The target is a lipocalin-like domain-containing protein from Myroides: MRRLSVLLLICVFSLFYSCSNDDNSTEGKIEKEWIAFVQKHLIGDWTPKSIEVKPLVGAPVFSTPYPNQPNCKSDILRFEKNFTGTFNQNSSDCQLKINKFKWNHRLGELIFTLENGLEVKAVLLKKSANNLVFAIPVIEIMPIIEKLYPQIVNVDPITLKLLHLKISLEK

The starting antibody Fv, with each chain numbered sequentially: VH: EVQLVESGGGLVQPGGSLRLSCAASGYTFTSYIMNWVRQAPGKGLEWVGWINTGNGKPTYAADFKRRFTFSLDTSKSTAYLQMNSLRAEDTAVYYCAKGLVSLSLTEPPEEVWGQGTLVTVSS VL: DIQLTQSPSSLSASVGDRVTITCSASQDIYKELNWYQQKPGKAPKVLIYFATTLASGVPSRFSGSGSGTDFTLTISSLQPEDFATYYCQQDSENTFTFGQGTKVEIK

Co-folded model of the target and the binder:
């Protein structure tokens, strides 16, 4: 019962991944394409291009070009092979602030661990060799948003659960 | 109570033009996206596009970009759909629909559709 | 443009039956897919958004599943008021498209 129960639980949890080792299955093909994307394309430097606030259904409620500092180099999101990364952000005087993070991935998701320990789960809505779109549920980043934008308390609680932040990047 | 009332449908000859109206009441008109959706008799739903009622910026489905134009009269809480160069396949019931989430984010989510107005394109 | 293909186009079922409707997208749209119900002579109403989230006031016999390109709407025990046409609808890439619809009829 003890070891069999643990093995049964592992098999049950594995059903979300499939217990199949068939690389030609639909799940196996999707996983192979994801791993190829991470290895071949995700690693490197990405330039943020736009930010949107969008409900889970319907049109975006806010959209803006990414606010790079005028007369400075573009901000850069960098992924390294060793599961570290940086967000290189210019201040108004073009001094570079390098914000470090750790990252991990699973099928279709990136998990960022920020320097303060906060984990942020981002879902990839679009990925290619030179285009990347993340979605981050607003609720996942509320500790950050509440500090930066206290007026968030005026957002309807049901509406808040429907919102995500979409960030578009180019290589 | 939130209500949307479409009007301006009717019979028009091929090649003609028609302007539909969507009169909104019971909410802040400029706080919500307005969608246009059509349905040919006995057929499925087809999205025509939307307009951001706060800034007037339209987005059209590709098939309608050249012949259909959205506009607003915010003083009358009314959205307009101008249809030009009409074809027999444009025969449909045309709906307006208020988006689910307010642009101000301060109101509970609610999607509302109008009753539709019939456009018939026939010689 | 993202195309959505529903299956079947129509089905006949009895009260109490389990009904399954599928929707396939022409490209990966993650979970940016919604399900609508339309009864004759009425405007459509949203049942499910973001593939799996039940809209307010929708009975729990409705459920949605899927991500990527393949999505399913399930009615666990069909009721008399559920005879209607069902549409999937995508809202990826700031455009919307509808599937062609699935009519659910009394057997």
């Amino acid at each position: 019962m003890r070891r069999l129960s643990v093995l049964l639980l592992i098999c049950v949890f594995s059903l979300f991944y499939s217990c199949s080792n068939d690389d030609n299955s639909t799940e196996g093909k999707i996983e192979k394409e994801w791993i190829a994307f991470v290895q071949k394309h995700l690693i490197g430097d990405w330039t943020p291009k736009s930010i949107e606030v969008k409900p889970l259904v319907g049109a975006p409620v806010f959209s803006t070009p990414y606010p790079n500092q005028p007369n400075c180099k573009s901000d850069i999101l960098r992924f390294e092979k060793n599961f570290t990364g940086t967000f290189n952000q210019n201040s108004s005087d073009c001094q570079l602030k390098i914000n470090k993070f750790k990252w991990n991935h699973r099928l279709g998701e990136l998990i960022f661990t920020l320097e303060n320990g906060l984990e942020v789960k981002a879902v990839l809505l679009k990925k290619s060799a030179n285009n990347l779109v993340f979605a981050i549920p607003v609720i996942e980043i509320m500790p950050i948003i509440e500090k930066l934008y206290p007026q968030i308390v005026n957002v309807d609680p049901i509406t808040l659960k429907l919102l995500h932040l979409k960030i578009s990047l180019e290589k | 109570e939130v209500q949307l009332v479409e009007s301006g449908g009717g019979l028009v000859q091929p090649g003609g033009s028609l302007r539909l109206s969507c009169a909104a009441s019971g909410y802040t008109f400029t706080s919500y996206i307005m969608n246009w959706v059509r349905q040919a008799p006995g057929k499925g739903l087809e999205w025509v596009g939307w307009i951001n009622t706060g800034n007037g910026k339209p987005t059209y489905a590709a098939d309608f970009k050249r012949r259909f134009t959205f506009s607003l009269d915010t003083s009358k809480s009314t959205a307009y759909l101008q249809m030009n160069s009409l074809r027999a396949e444009d025969t449909a019931v045309y709906y307006c629909a208020k988006g689910l989430v307010s642009l101000s984010l301060t109101e509970p989510p609610e999607e509302v559709w109008g009753q539709g107005t019939l456009v018939t394109v026939s010689s | 443009d993202i195309q959505l293909t529903q299956s079947p186009s129509s089905l006949s079922a009895s009260v109490g039956d389990r009904v399954t409707i599928t929707c396939s997208a022409s490209q990966d749209i993650y979970k940016e897919l919604n399900w609508y119900q339309q009864k004759p002579g009425k405007a459509p109403k949203v049942l499910i958004y973001f593939a799996t989230t039940l809209a307010s006031g929708v009975p729990s016999r409705f459920s949605g599943s899927g991500s990527g390109t393949d999505f399913t709407l399930t009615i666990s025990s069909l009721q008399p008021e559920d005879f209607a046409t069902y549409y999937c609808q995508q809202d990826s890439e700031n455009t919307f498209t509808f599937g062609q619809g699935t009519k659910v009829e009394i057997k």

All structures and outcomes here are computed predictions, and none has been checked by experiment.

What would you predict for target engagement on changing heavy leucine 103 to isoleucine, heavy glutamate 110 to glycine and light asparagine 94 to tyrosine? Heavy Leu103 touches target Val61, heavy Glu110 has no steady contact, and light Asn94 hydrogen-bonds to target Glu52 and rests on Pro60. Engagement probably weakens, so the starting design stays. The variant cannot be placed reliably, and no single substitution can be blamed.

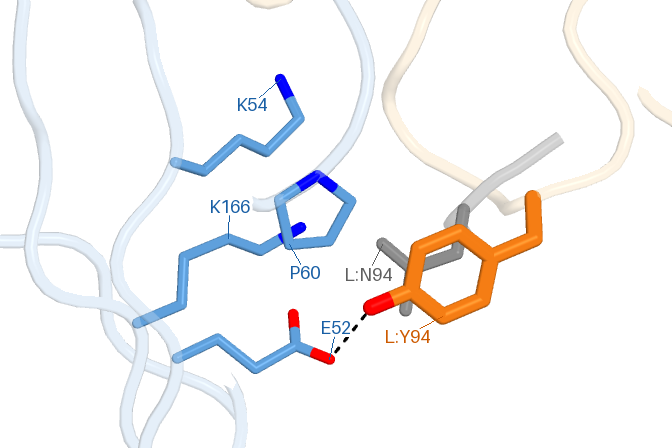
Light asparagine 94 (gray) to tyrosine (orange), with target Glu52, Lys54, Pro60 and Lys166 in blue. The close-ups each come from a single predicted structure, whose polar contacts are dashed; the text counts only contacts that most of the models share.

Does heavy proline 109 to phenylalanine improve binding? This CDR-H3 proline lies against the target's helical Ile158 and Leu162. No, predicted binding gets worse. The new contacts are uncertain, but the loop may need proline's compact, rigid ring.

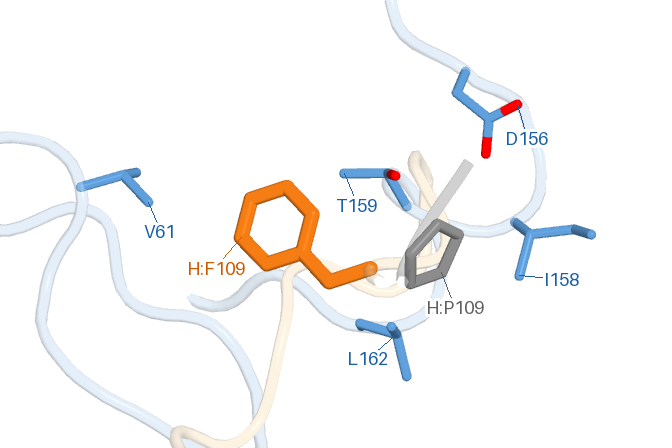
Heavy proline 109 to phenylalanine, with target Ile158, Thr159 and Leu162.

How is the favourability of binding affected by heavy glycine 99 to aspartate, heavy proline 108 to histidine and light tyrosine 30 to leucine? Heavy Gly99 has no stable contact, heavy Pro108 touches target Asp156, and light Tyr30 covers target Val123 and Leu125. It is predicted to go up, and all three substitutions are carried forward.

Heavy Asp99 hydrogen-bonds to the backbone of target Ala59, heavy His108 grazes target Asp156 and Ile158, and light Leu30 meets target Leu125, Lys126 and Lys166. Among other shifts, light Lys31 and Phe50 reach target Leu125, while light Asn94 loses its bond to target Glu52. The new hydrogen bond and the repacking may both help, though this step cannot separate them.

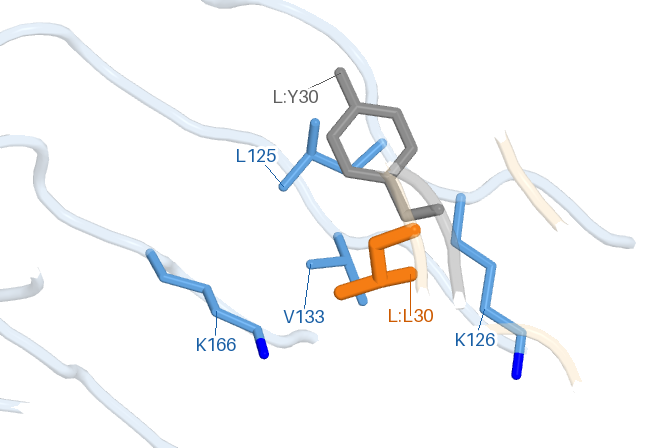
Light tyrosine 30 to leucine, with target Leu125, Lys126, Val133 and Lys166.

Could you say whether heavy leucine 105 to tyrosine tends to improve or spoil binding? This CDR-H3 leucine sits among target Val61, Val155, Thr159 and Leu163, and shares a backbone hydrogen bond with target Asp156. It is predicted to spoil binding badly. No dependable pose emerges, and a long ring with a polar tip probably fits this largely hydrophobic patch poorly.

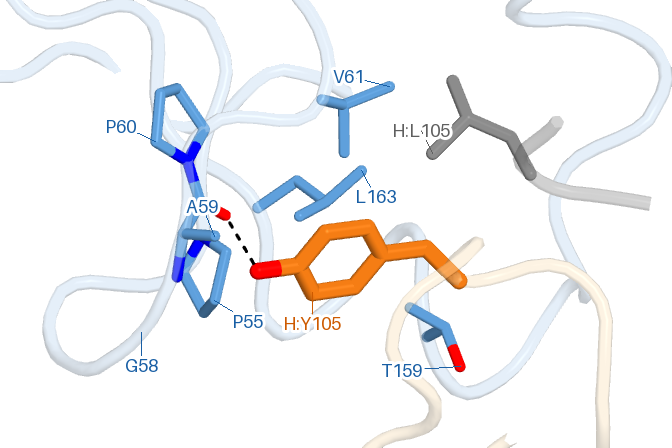
Heavy leucine 105 to tyrosine, with target Val61, Thr159 and Leu163.

Is the heavy proline 109 to arginine variant worse at binding than the best design so far, where the proline still touches target Ile158 and Leu162? Yes, it is predicted to be far worse. Like phenylalanine, arginine adds bulk and frees the backbone, and its charge may also be unwelcome beside these nonpolar residues.

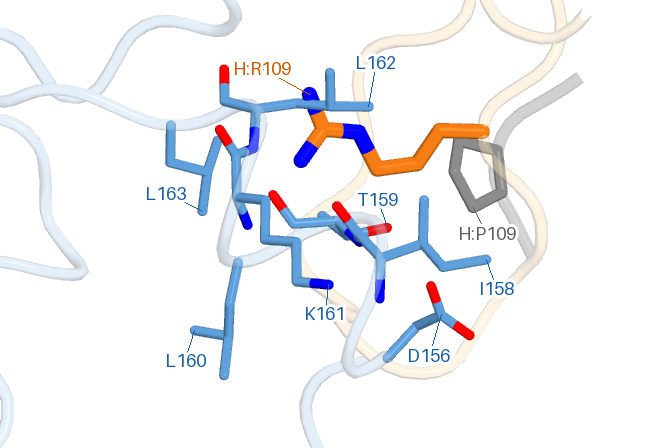
Heavy proline 109 to arginine, with target Ile158, Lys161 and Leu162.

Can you tell whether light aspartate 91 to glycine affects binding? This CDR-L3 aspartate makes a salt bridge and a backbone hydrogen bond to target Lys54, and also bonds to the backbone of target Gly58. It seems to: predicted binding weakens sharply. Glycine has no side chain, so loss of the carboxylate's interactions is the likely cause.

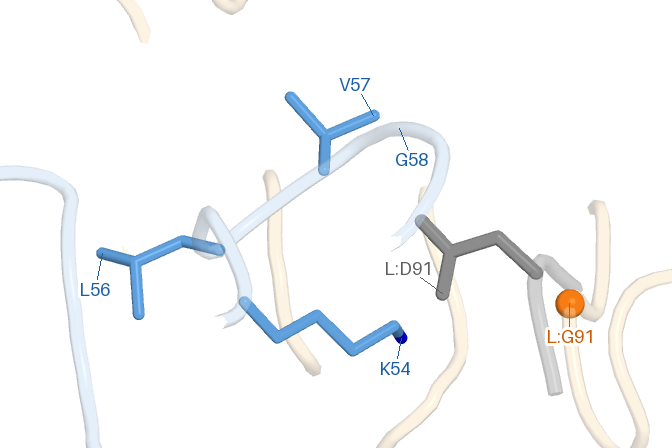
Light aspartate 91 to glycine, with target Lys54, Leu56, Val57 and Gly58.

What happens to target engagement with heavy serine 102 to leucine, at a CDR-H3 position that only brushes target Val61? Engagement is expected to be much weaker. That faint contact does not explain the drop, though leucine might crowd the loop or alter its shape.

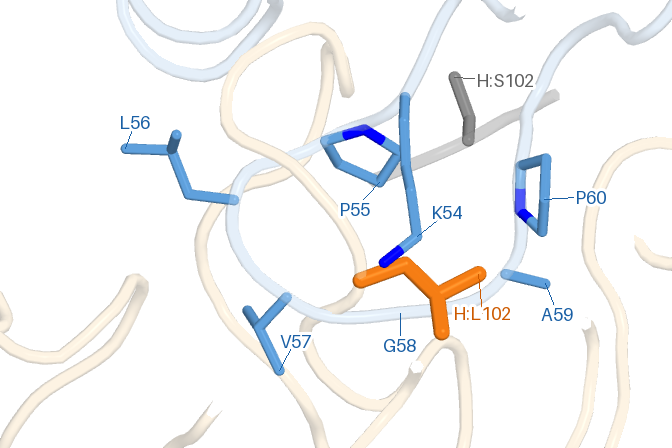
Heavy serine 102 to leucine, with the target stretch from Lys54 to Pro60.

Does light phenylalanine 96 to leucine improve binding? The ring, in CDR-L3, lies on target Gly58. No, computed binding becomes far worse. Glycine leaves the target's backbone exposed, and a flat ring probably covers it better than a smaller, branched side chain.

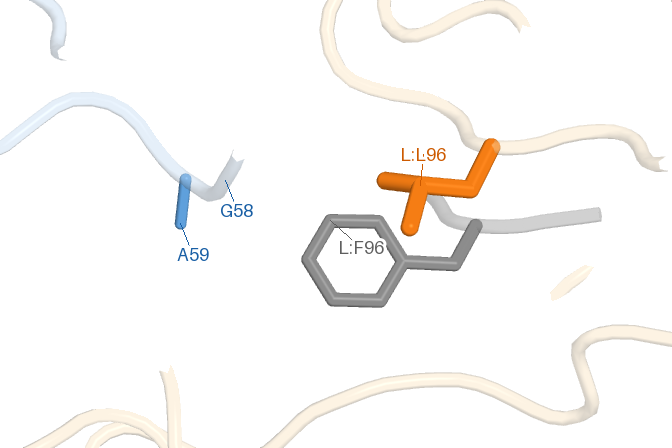
Light phenylalanine 96 to leucine, with target Gly58 and Ala59.

How does the favourability of binding respond to heavy aspartate 99 to serine? The aspartate hydrogen-bonds to the backbone of target Ala59. It falls steeply in the prediction. Serine's position is uncertain, but being shorter and uncharged, it may fail to hold that bond. This suggests that the aspartate matters in its own right.

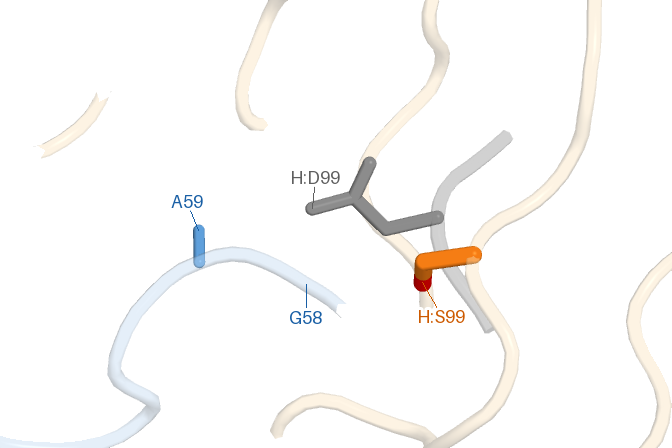
Heavy aspartate 99 to serine, with target Gly58 and Ala59.

Would you say that heavy aspartate 99 to isoleucine, heavy histidine 108 to proline and light leucine 30 to tyrosine together improve or spoil binding? The aspartate bonds to target Ala59, the histidine skims target Asp156 and Ile158, and the leucine contacts target Leu125, Lys126 and Lys166. They are predicted to spoil it severely. Two substitutions restore starting residues, and isoleucine's side chain cannot hydrogen-bond. Losing the aspartate may contribute, as in the previous step, but the effects are entangled.

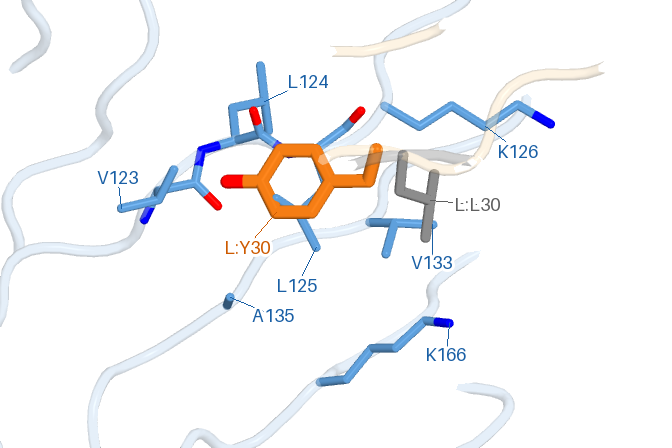
Light leucine 30 to tyrosine, with target Val123, Leu125, Lys126 and Lys166.

Is the heavy leucine 105 to phenylalanine variant worse at binding than the best design so far? The leucine nestles against target Val61, Val155, Thr159 and Leu163. Yes, its modelled binding is much worse. Phenylalanine lacks tyrosine's hydroxyl yet also fares badly, which points to the ring's size or shape as the problem.

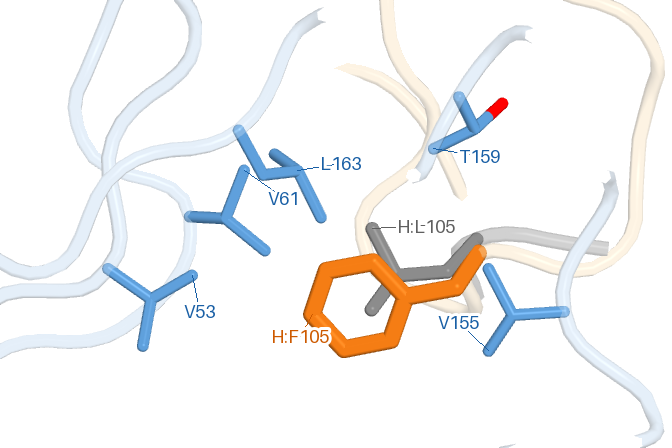
Heavy leucine 105 to phenylalanine, with target Val61, Val155, Thr159 and Leu163.

Does light aspartate 91 to glutamate affect how the antibody binds? The aspartate links target Lys54 and the backbone of target Gly58. It appears to: predicted binding weakens greatly. The charge is preserved, so the extra methylene probably carries the carboxylate out of position.

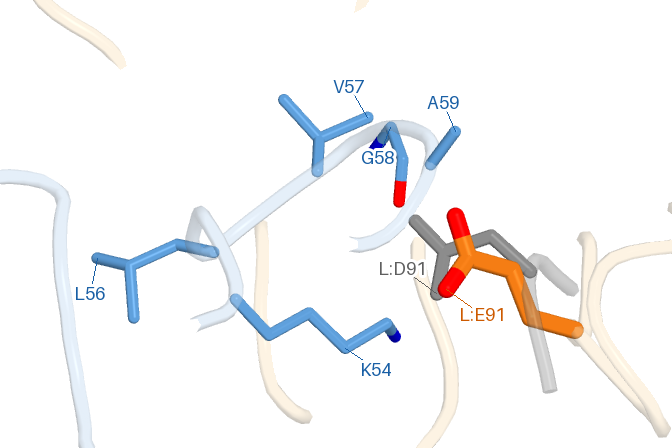
Light aspartate 91 to glutamate, with target Lys54, Gly58 and Ala59.

What consequence for engagement would you expect from heavy serine 102 to proline? The serine makes only glancing contact with target Val61. Engagement is predicted to strengthen, and the proline is kept. It just reaches target Thr159, which heavy Pro109 now also contacts, while light Thr53 loses touch with target Leu56. Direct contacts explain little here. Proline may steady a useful loop shape that leucine does not support.

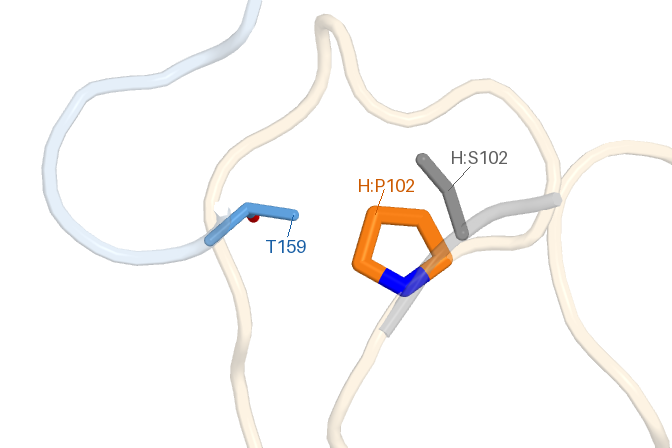
Heavy serine 102 to proline, with target Thr159.

Does light aspartate 91 to isoleucine improve binding? The aspartate still holds target Lys54 and Gly58. No, predicted binding is far worse. A nonpolar side chain offers neither a salt bridge nor hydrogen bonds. Together with glycine and glutamate, this suggests that the site needs both aspartate's charge and its length.

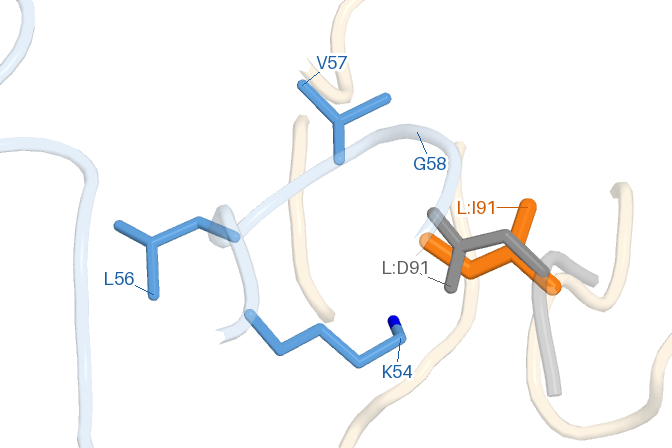
Light aspartate 91 to isoleucine, with target Lys54, Leu56, Val57 and Gly58.

How is the favourability of binding affected by light leucine 30 to lysine? This CDR-L1 leucine now rests on target Leu125 and Lys126. Computed favourability drops a long way. The variant's placement is unclear, but it trades hydrophobic surface for a positive charge that target Lys126 and nearby Lys166 may repel.

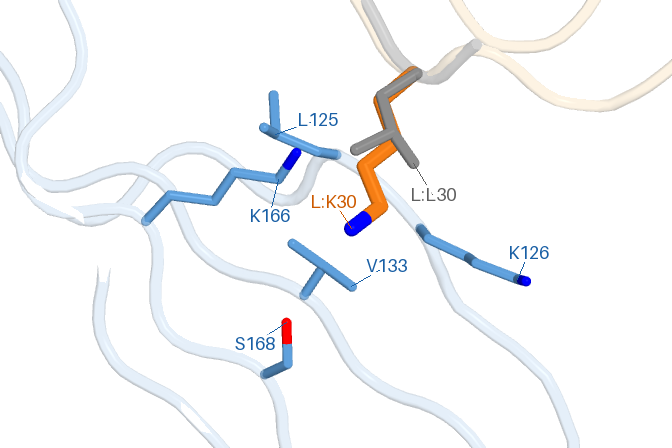
Light leucine 30 to lysine, with target Leu125, Lys126 and Lys166.

Could you judge whether light tyrosine 49 to methionine tends to improve or spoil binding? This framework tyrosine contacts target Leu56, Val57 and Leu162. It is predicted to improve binding, and the substitution is retained. Methionine keeps the same partners, while light Phe50 gains a backbone-to-backbone hydrogen bond with target Leu56 and light Thr53 touches that residue again. The slimmer, flexible side chain may let CDR-L2 settle closer to the target's loop.

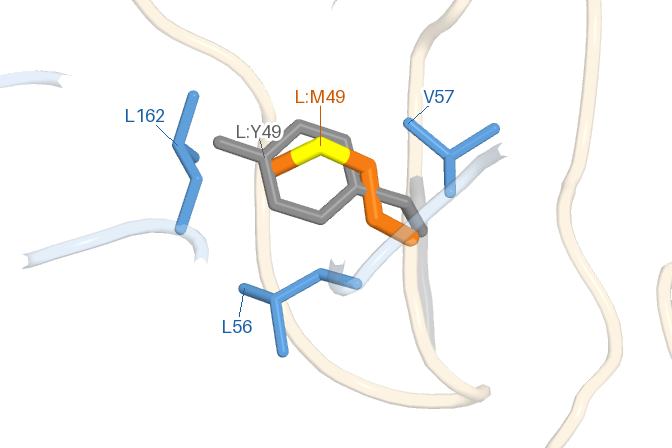
Light tyrosine 49 to methionine, with target Leu56, Val57 and Leu162.

Is the light glutamate 32 to tryptophan variant worse at binding than the best design so far? This CDR-L1 glutamate lies against target Lys54 and forms salt bridges with it and target Lys166. Yes, it is predicted to be far worse. A bulky, neutral ring cannot balance those charges and may also crowd the site.

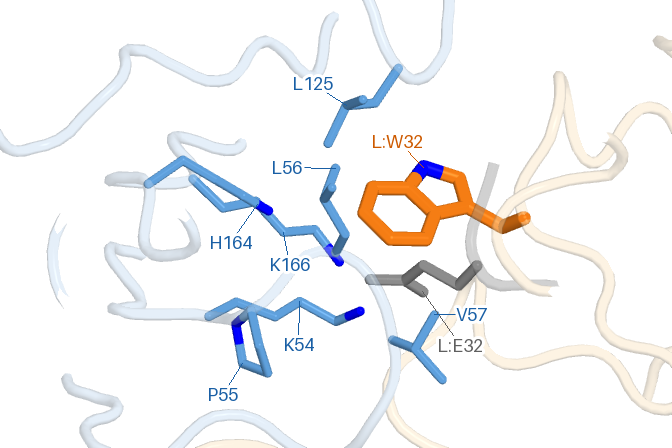
Light glutamate 32 to tryptophan, with target Lys54, Leu125 and Lys166.

The best design overall carries heavy Asp99, Pro102 and His108 with light Leu30 and Met49. Its interface is modelled with confidence, and it is predicted to bind far better than the start.

Its sequence: VH: EVQLVESGGGLVQPGGSLRLSCAASGYTFTSYIMNWVRQAPGKGLEWVGWINTGNGKPTYAADFKRRFTFSLDTSKSTAYLQMNSLRAEDTAVYYCAKDLVPLSLTEHPEEVWGQGTLVTVSS VL: DIQLTQSPSSLSASVGDRVTITCSASQDILKELNWYQQKPGKAPKVLIMFATTLASGVPSRFSGSGSGTDFTLTISSLQPEDFATYYCQQDSENTFTFGQGTKVEIK

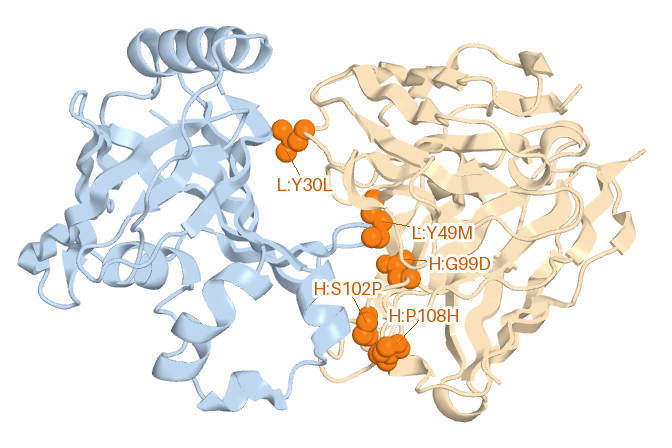
The final complex, with the target pale blue, the binder pale orange and side chains that differ from the start as orange spheres.

The predictions favour a binder that grips the target's stretch from Lys54 to Ala59 with both chains. Acidic side chains at light 32 and 91 pair with target Lys54, and the former also reaches target Lys166. Light Asp91 and heavy Asp99 hydrogen-bond to the target loop's backbone, which the flat ring of light Phe96 covers.

Around this polar centre, they favour nonpolar side chains of moderate size: heavy Leu105 against target Val61, Val155 and Leu163, light Met49 against target Leu56, Val57 and Leu162, and light Leu30 against target Leu125. Prolines suit heavy 102 and 109, probably by shaping CDR-H3.

The predictions argue against aromatic rings at heavy 105, bulky replacements at heavy 102 or 109, leucine at light 96 and a positive charge at light 30. They also argue against giving up the acids at heavy 99, light 32 or light 91, and at light 91 even glutamate is a poor substitute.